Scientist: The target is an acylphosphatase from Bacillaceae, a small enzyme that hydrolyses acyl phosphates. The site consists mostly of loops, with parts of a helix and strands, and the binder is an antibody Fv.

Target sequence: MIVHIIFDGRVQGVGFRYSVMQKALEYGINGWVRNNDDGTVEMEGEGTEEQVKMFVESLRTWPNRFIKVTNKKITYLEVEKGYKKFSIVG

Starting binder: VH: QVQLQESGPGLVKPSQTLSLTCSFSGFSLSNYVFQAGWIRQPSGKGLEWLAHIFGDDDAYYNPSLKSRLTISKDTSKNQVSLKITSVTAADTAVYFCARFNNNGDAHDSWGQGTLVTVSS VL: DIQMTQSTSSLSASVGDRVTITCRASQSISGFLNWYQQKPGKAVKLLIYWASSLQSGVPSRFSGSGSGTDYTLTISSLQQEDFATYFCQQNPNGGETFGQGTKLEIK

Here is the predicted structure of the unmutated complex.
């Protein structure tokens, strides 16, 4: 299962991509996260349905008080891409 | 490339307001990922974080000093400022401004610091 | 508030030595830990961010490690220019707090 997410808010310049990667590692999610030129952060995560569900639930809270997520656009895809690690790609 | 330079009064009398300015070159404060802060170091002591400001003017302060601190920016002058009211000898320190990197995790650019002495 | 403790205030070492500097947080900071180098009359320099990521332009003899509450900075072979004061800093978890610093002196 693939989850694709676009985050809006104060999500660049606040350690957000690193926080997403730490959560991905905790739940066994492979994929990537990047900063977009429009100020959003985009990610794609792959795992089992249970892993993806737990990972997405974890995105409701952040340890860093500077992070302000004002919107998430979440799309699920029932495909496999075969990601082997989770990387910050941009 | 990116350079920060602190400017301050050098000497301030007790009970007065200390005003500091940080001038940026090589980076525009109109950048939407902008964030910077102020850190001070009393002589022979460690670093103490004071305040942090974001590009949207949202500001955060060290809780122990919050009532005396104001951080602001002036995008047209490419400057960040700090005011500390009701100063005492305990406010004598070298004051640094520092910018967060675009990844937002660390101060990747610091000024060389400016000494402020509070003395009558 | 999260307090950062560097238990060693100063170390003496020689050029070529391997040095380890430690930093402890009062609670878990999940790897949001930075290391800085300070020399008199110079701007403070970022060395390591996110516990182990090397800042661009920093020599590879510097490395960071740790997790949870316990973090280390390692210099694998000291150079003359490495004698300085080193600070750890937690950044994202409760405002910025710094360790007290560890001064690295020539033996």
């Amino acid at each position: 299962m693939i989850v694709h997410i676009i985050f809006d808010g104060r999500v660049q310049g606040v350690g957000f991509r690193y926080s997403v990667m730490q959560k991905a590692l905790e739940y066994g999610i492979n994929g990537w996260v990047r900063n977009n030129d429009d100020g959003t952060v985009e990610m794609e995560g792959e795992g089992t349905e249970e892993q993806v569900k737990m990972f997405v639930e974890s995105l409701r809270t952040w340890p860093n008080r500077f992070i302000k997520v004002t919107n998430k656009k979440i799309t699920y895809l029932e495909v496999e891409k075969g990601y082997k690690k989770f990387s910050i790609v941009g | 490339q990116v350079q920060l330079q602190e400017s301050g009064p050098g000497l301030v009398k007790p009970s007065q307001t200390l005003s500091l300015t940080c001038s940026f070159s090589g980076f525009s404060l109109s950048n939407y990922v902008f964030q910077a802060g102020w850190i001070r170091q009393p002589s022979g002591k460690g670093l103490e974080w004071l305040a942090h400001i974001f590009g949207d003017d949202d500001a955060y302060y060290n809780p122990s000093l919050k009532s005396r601190l104001t951080i602001s920016k002036d995008t047209s002058k490419n400057q960040v400022s700090l005011k500390i009211t009701s100063v005492t000898a305990a406010d004598t320190a070298v004051y640094f401004c520092a910018r967060f990197n675009n990844n937002g995790d660390a101060h990747d650019s610091w000024g060389q610091g400016t000494l402020v002495t509070v003395s009558s | 508030d999260i307090q950062m403790t560097q238990s060693t205030s100063s170390l003496s070492a020689s050029v070529g030595d391997r040095v380890t500097i430690t930093c402890r947080a009062s609670q878990s900071i999940s790897g949001f830990l930075n290391w800085y180098q300070q020399k008199p009359g110079k701007a403070v320099k970022l060395l390591i961010y996110w516990a182990s990521s090397l800042q661009s332009g920093v020599p590879s003899r510097f490395s960071g490690s740790g997790s949870g509450t316990d973090y280390t900075l390692t210099i694998s072979s000291l150079q003359q220019e490495d004698f300085a004061t080193y600070f750890c800093q937690q950044n994202p978890n409760g405002g910025e707090t710094f360790g007290q610093g560890t001064k690295l002196e020539i033996k």

I write H: and L: for the binder's heavy and light chains, numbered sequentially along each, and leave target residues unprefixed. What is the evidence for each substitution?

Colleague: Both the structures and the effects, which are judged at the interface, are computed predictions rather than measurements. Each round compares a variant with the parent sequence, the best design up to that point.

Scientist: H:Phe54, in CDR-H2, rests against Arg10, Val14 and Phe66. What would you expect H:phenylalanine 54 to glutamine to do to the strength of binding?

Colleague: Probably weaken it. No reliable pose emerges, so the new contacts are unknown, but a flexible amide is plausibly a poor substitute for a ring against these side chains.

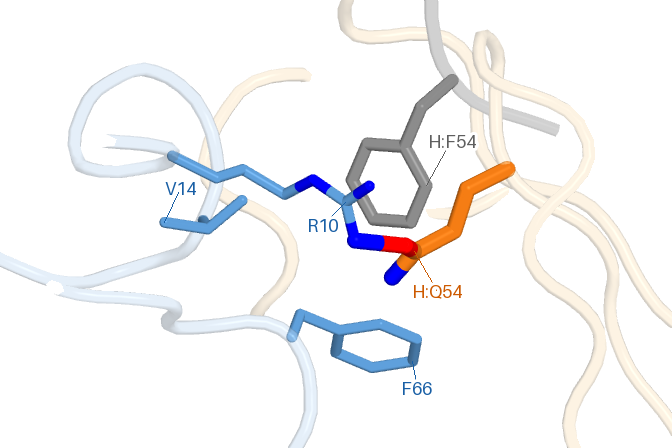
H:phenylalanine 54 to glutamine, with the old side chain gray, the new one orange, and target residues Arg10, Val14 and Phe66 blue. Each close-up shows one of several predicted models, with close polar atoms joined by dashes; the discussion ignores those that don't recur across predictions.

Scientist: Is complex formation favoured or disfavoured by H:phenylalanine 54 to isoleucine, at that same patch?

Colleague: Disfavoured, in the prediction, again with an uncertain pose. Isoleucine is hydrophobic but branched and shorter, which suggests that the ring's shape or reach matters too.

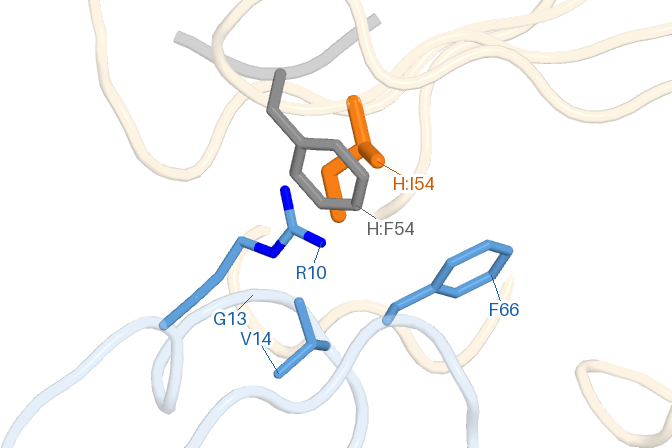
H:phenylalanine 54 to isoleucine, beside Arg10, Gly13, Val14 and Phe66.

Scientist: L:Gly95, in CDR-L3, only grazes Arg65. Should I expect L:glycine 95 to lysine to leave binding intact, or change it?

Colleague: Expect a change for the worse. The variant cannot be placed with confidence. A positive charge near Arg65 may be unwelcome, or the loop may need glycine's flexibility.

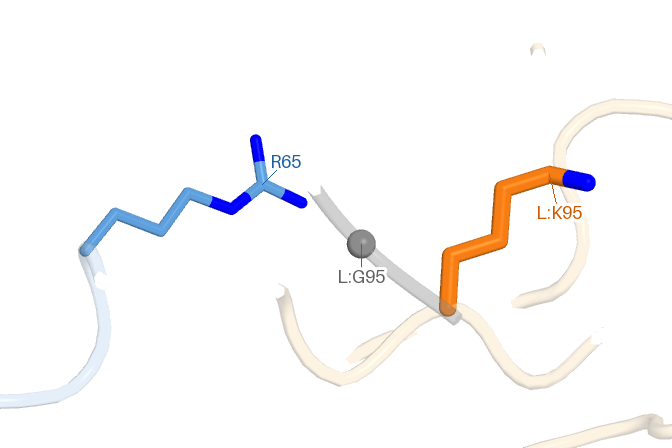
L:glycine 95 to lysine, beside Arg65.

Scientist: H:Tyr60, in CDR-H2, hydrogen-bonds to Arg10 and lies against Phe66. Tell me whether the H:tyrosine 60 to threonine variant gains or loses affinity.

Colleague: It loses predicted affinity. Its pose is doubtful, but threonine, despite keeping a hydroxyl, is probably too short to reach those partners.

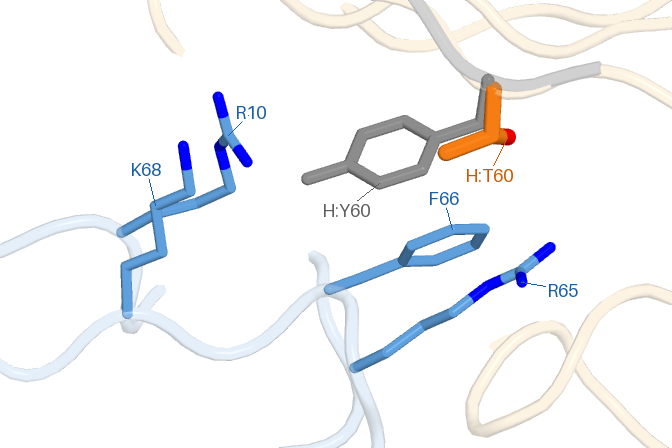
H:tyrosine 60 to threonine, laid onto the parent's pose, with Arg10, Arg65, Phe66 and Lys68.

Scientist: H:Phe100, in CDR-H3, makes only glancing contact with Gly13. Can H:phenylalanine 100 to valine be regarded as beneficial for engaging the target?

Colleague: Yes, the predicted benefit is large, and this becomes the parent sequence. Valine also hardly meets Gly13, and the gains lie further along the loop. H:Asn102 now hydrogen-bonds to Gln12 and, through its backbone, to Arg17, while H:Asp105 forms a salt bridge with Arg17. L:Pro92 loses its packing against Asn64. Removing the bulky ring may let CDR-H3 settle more closely onto the target.

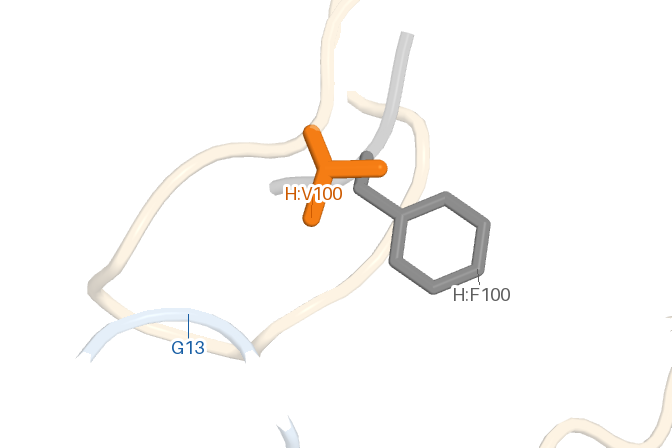
H:phenylalanine 100 to valine, beside Gly13.

Scientist: In this parent, L:Phe32 of CDR-L1 covers Gly15, Tyr18, Ser19 and Gln22. What would you expect L:phenylalanine 32 to methionine to do to binding, if anything?

Colleague: Probably nothing much, so the parent sequence stays. Methionine keeps the contacts with Gly15 and Tyr18 but not the others, suggesting that a flexible hydrophobic chain supplies the packing that matters here.

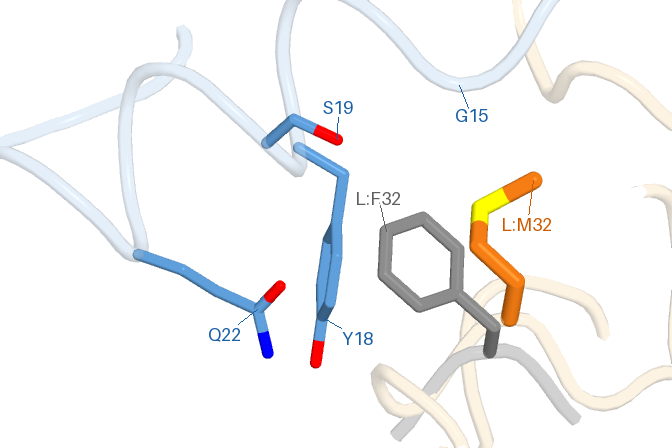
L:phenylalanine 32 to methionine, with Gly15, Tyr18, Ser19 and Gln22.

Scientist: H:Phe54 still sits against Arg10, Val14 and Phe66. Is complex formation favoured or disfavoured by H:phenylalanine 54 to glutamate?

Colleague: Strongly disfavoured, as modelled, with no dependable pose. Glutamate could in principle pair with Arg10, but H:Asp56 and H:Asp58 already do so, and burying a charge against Val14 and Phe66 is likely costly.

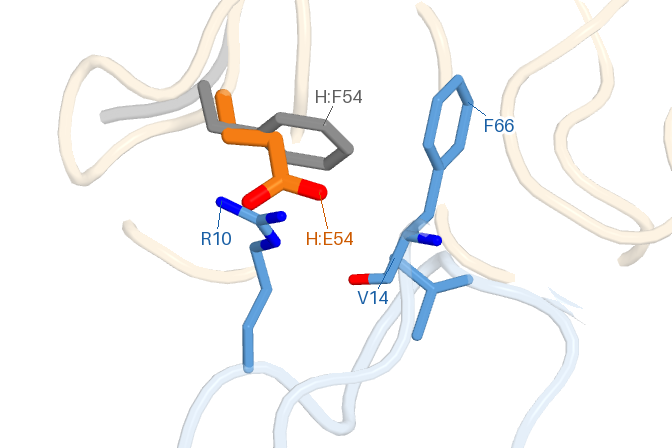
H:phenylalanine 54 to glutamate, laid onto the parent's pose, with Arg10, Val14 and Phe66.

Scientist: H:Tyr60 now leans on Arg10, Arg65 and Phe66, still hydrogen-bonding to Arg10. Should I expect H:tyrosine 60 to lysine to leave binding intact, or change it?

Colleague: Expect it to become much worse. Lysine still meets Phe66 but brings a positive charge close to Arg10, so repulsion is the likely cause. The salt bridge from H:Asp58 to Lys68 and the backbone hydrogen bond from L:Ser30 to Gln22 also go. New contacts from H:Gln35 and H:Val100 around Gln12 and Gly13 apparently cannot compensate.

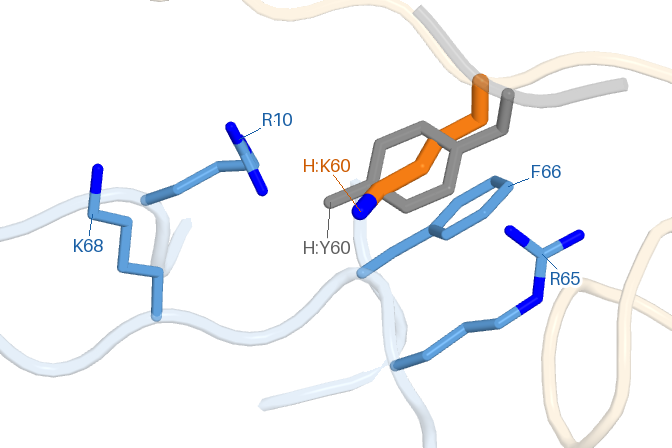
H:tyrosine 60 to lysine, with Arg10, Arg65, Phe66 and Lys68.

Scientist: Back at the ring touching Arg10, Val14 and Phe66, tell me whether the H:phenylalanine 54 to tyrosine variant gains or loses affinity.

Colleague: It loses a great deal of computed affinity. Tyrosine keeps Arg10 and Phe66 but leaves Val14. Elsewhere, H:Val100 settles against Gly13 and L:Pro92 against Asn64, while L:Ser30 loses its bond to Gln22. I infer a snug, nonpolar niche that accommodates even an added hydroxyl poorly.

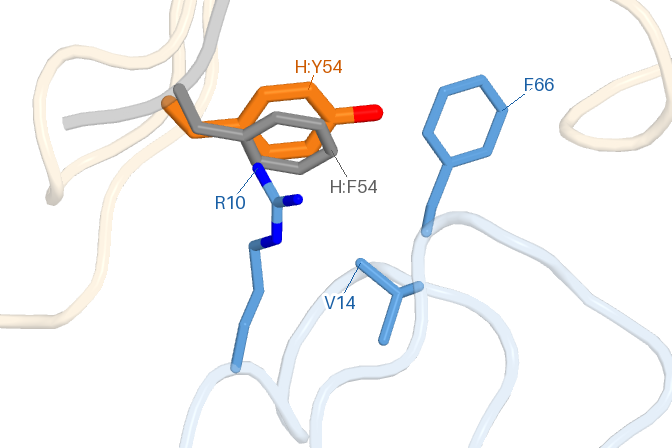
H:phenylalanine 54 to tyrosine, beside Arg10, Val14 and Phe66.

Scientist: L:Gly94, in CDR-L3, just brushes Asn64, Arg65 and Phe66. Can L:glycine 94 to tryptophan be regarded as beneficial?

Colleague: No, it is predicted to be detrimental. For all its size, tryptophan only skims Arg65. As with neighbouring L:Gly95, the loop may depend on a small residue with an adaptable backbone.

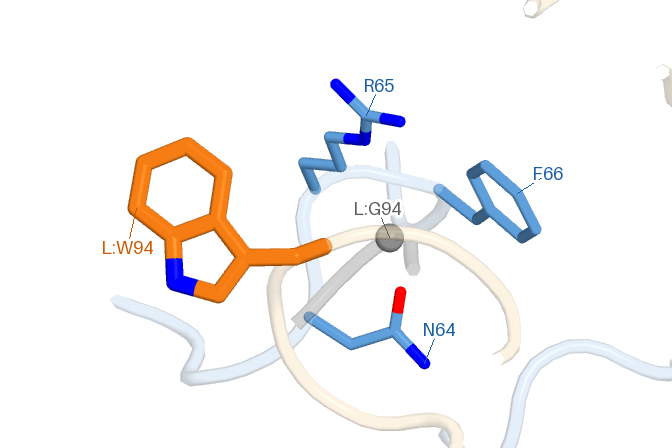
L:glycine 94 to tryptophan, beside Asn64, Arg65 and Phe66.

Scientist: H:Asp105, in CDR-H3, nestles against Gly13 and Gly15, hydrogen-bonds to their backbones and pairs with Arg17. What would you expect H:aspartate 105 to phenylalanine to do to binding?

Colleague: Probably weaken it greatly. The ring lies against Val14 and Phe66 instead, and L:Pro92 gains packing with Asn64 and Phe66. But the aspartate's interactions vanish, along with hydrogen bonds from H:Asn102 to Gln12, H:Asn103 to Arg17 and L:Ser30 to Gln22. Backbone amides beside an arginine suit a carboxylate, and nonpolar contact seems unable to replace it.

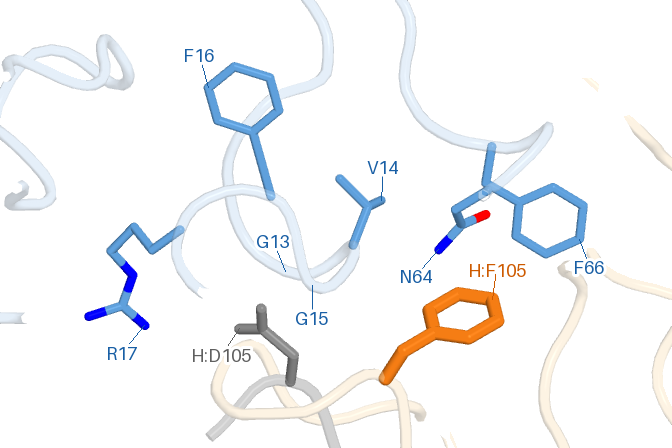
H:aspartate 105 to phenylalanine, with Gly13, Val14, Gly15, Arg17 and Phe66.

Scientist: H:Gln35, in CDR-H1, hydrogen-bonds to the backbone of Gly13. Is complex formation favoured or disfavoured by H:glutamine 35 to methionine?

Colleague: Heavily disfavoured, by the prediction. Methionine finds no lasting contact with the target, and H:Tyr32 slips off Asp38, although L:Pro92 gains contact with Asn64 and Phe66. Since methionine is about glutamine's size, the missing amide is the likely cause.

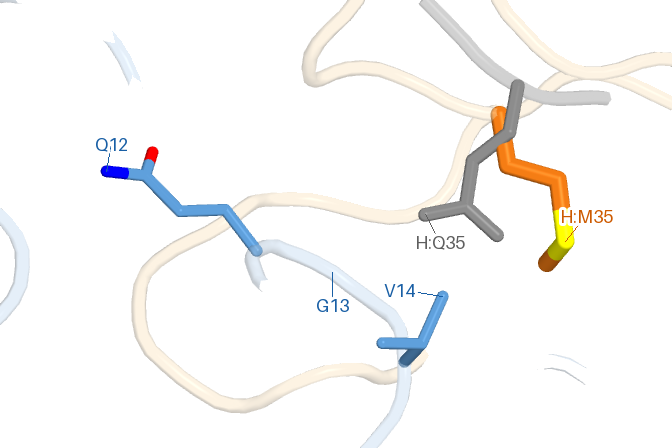
H:glutamine 35 to methionine, beside Gln12, Gly13 and Val14.

Scientist: H:Tyr32, also in CDR-H1, rests on Asp38 and Gly39 and hydrogen-bonds to the Gly39 backbone. Should I expect H:tyrosine 32 to arginine to leave binding intact, or change it?

Colleague: Expect a change for the better, and the substitution joins H:Val100 in the parent sequence. Arginine forms a salt bridge with Asp8, hydrogen-bonds to the backbones of Gly9 and Asp38, and stays against Gly39. Its long, positive side chain appears well matched to this acidic patch and its backbone carbonyls.

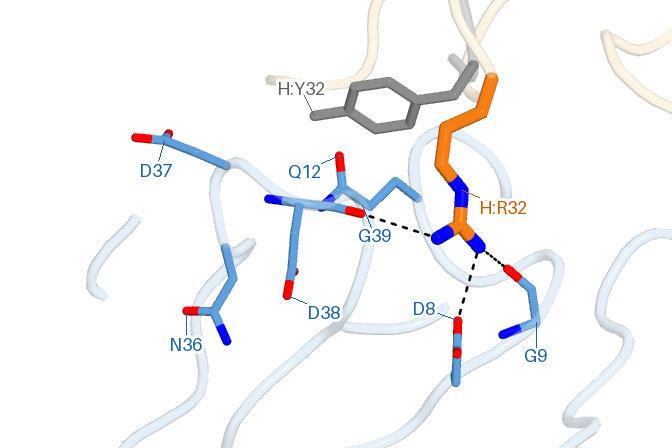
H:tyrosine 32 to arginine, with Asp8, Gly9, Asp38 and Gly39.

Scientist: L:Pro92, in CDR-L3, scarcely reaches Asn64 in this parent. Tell me whether the L:proline 92 to tyrosine variant gains or loses affinity.

Colleague: It gains predicted affinity and becomes the parent sequence. Tyrosine lies against Pro63, the backbones of L:Asn93 and L:Gly94 gain hydrogen bonds to Arg65, and H:Asp58 packs against Arg10. The benefit could come from the new ring, from freeing the loop of proline's constraint, or both.

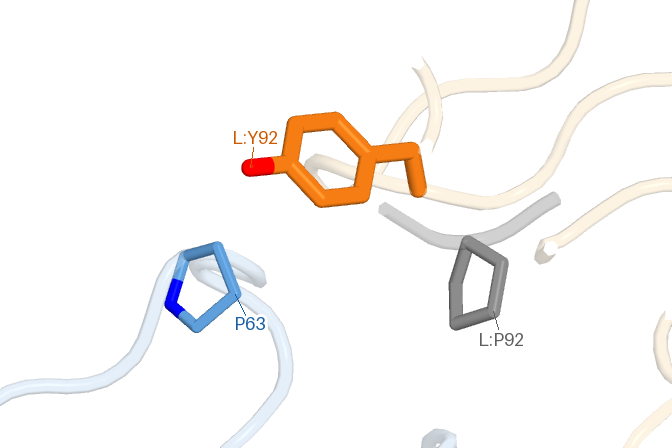
L:proline 92 to tyrosine beside Pro63, with the old binder laid onto the new pose.

Scientist: H:Tyr60 retains its hydrogen bond to Arg10 and its packing with Arg10, Arg65 and Phe66. Can H:tyrosine 60 to glutamine be regarded as beneficial?

Colleague: No, it is modelled as about neutral, so tyrosine stays. Glutamine hydrogen-bonds to Arg65 and still touches Phe66. H:Trp49 gains contact with Phe66 and L:Asn93 another backbone bond to Arg65, while H:Phe54 leaves Val14. Set beside threonine and lysine, admittedly on different parents, this suggests the position needs reach and hydrogen bonding without positive charge. It also hints that losing Val14 alone does not explain the H:Tyr54 result.

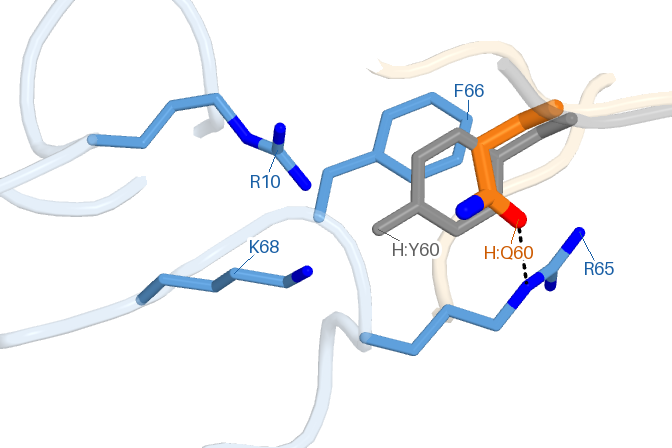
H:tyrosine 60 to glutamine, with Arg10, Arg65, Phe66 and Lys68.

Scientist: L:Ser30, in CDR-L1, hydrogen-bonds through its backbone to Gln22. What would you expect L:serine 30 to asparagine to do to binding?

Colleague: Probably nothing, and the parent sequence stands. The bond persists, presumably because it does not involve the binder's side chain. H:Asp58 loses its packing against Arg10 at no evident cost.

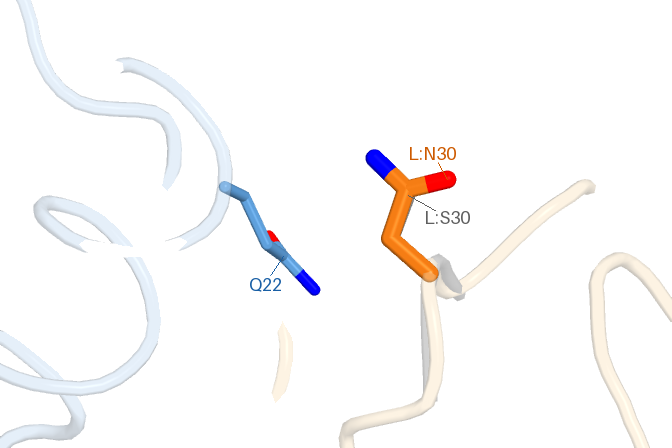
L:serine 30 to asparagine, beside Gln22.

Scientist: H:Gln35 now both touches Gly13 and hydrogen-bonds to its backbone. Is complex formation favoured or disfavoured by H:glutamine 35 to asparagine?

Colleague: Neither; predicted formation is essentially unaffected, so glutamine stays. Asparagine keeps the hydrogen bond without the packing. H:Asp105 loses its own bond to Gly13, and L:Trp50 its contact with Arg17. Taken with methionine, this points to the amide mattering more than the length.

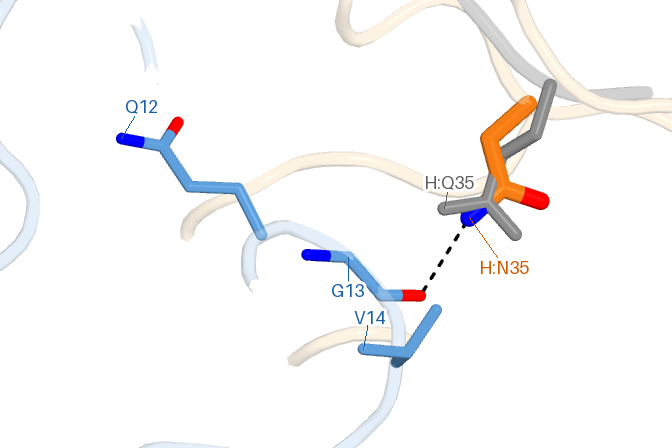
H:glutamine 35 to asparagine, beside Gln12, Gly13 and Val14.

Scientist: Which design ranks highest overall?

Colleague: The one combining H:phenylalanine 100 to valine, H:tyrosine 32 to arginine and L:proline 92 to tyrosine. It is predicted to bind far better than the start, and its interface is modelled with confidence.

Its sequence: VH: QVQLQESGPGLVKPSQTLSLTCSFSGFSLSNRVFQAGWIRQPSGKGLEWLAHIFGDDDAYYNPSLKSRLTISKDTSKNQVSLKITSVTAADTAVYFCARVNNNGDAHDSWGQGTLVTVSS VL: DIQMTQSTSSLSASVGDRVTITCRASQSISGFLNWYQQKPGKAVKLLIYWASSLQSGVPSRFSGSGSGTDYTLTISSLQQEDFATYFCQQNYNGGETFGQGTKLEIK

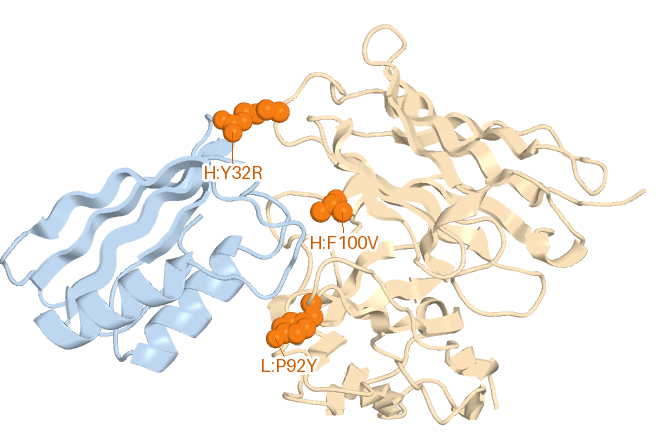
The whole final complex, with the target pale blue, the binder pale orange and the side chains that differ from the start as orange spheres.

Scientist: What does this target want from a binder, then?

Colleague: Along the stretch from Gln12 to Arg17, the predictions favour polar partners: a carboxylate at H:105, an amide at H:35, and hydrogen bonds from H:Asn102 and H:Asn103. Valine rather than phenylalanine at H:100 seems to help that network form.

Around Arg10 and Phe66, they favour phenylalanine at H:54 and a long, neutral hydrogen-bonding residue, tyrosine or glutamine, at H:60. H:Asp56 and H:Asp58 supply salt bridges there, though no round tests them. Arginine at H:32 suits Asp8, tyrosine at L:92 suits Pro63, and either phenylalanine or methionine at L:32 covers Tyr18.

The predictions argue against positive charge or a short side chain at H:60, nonpolar replacements at H:35 and H:105, and large residues in place of L:Gly94 and L:Gly95. At H:54, they disfavour even as close a relative as tyrosine.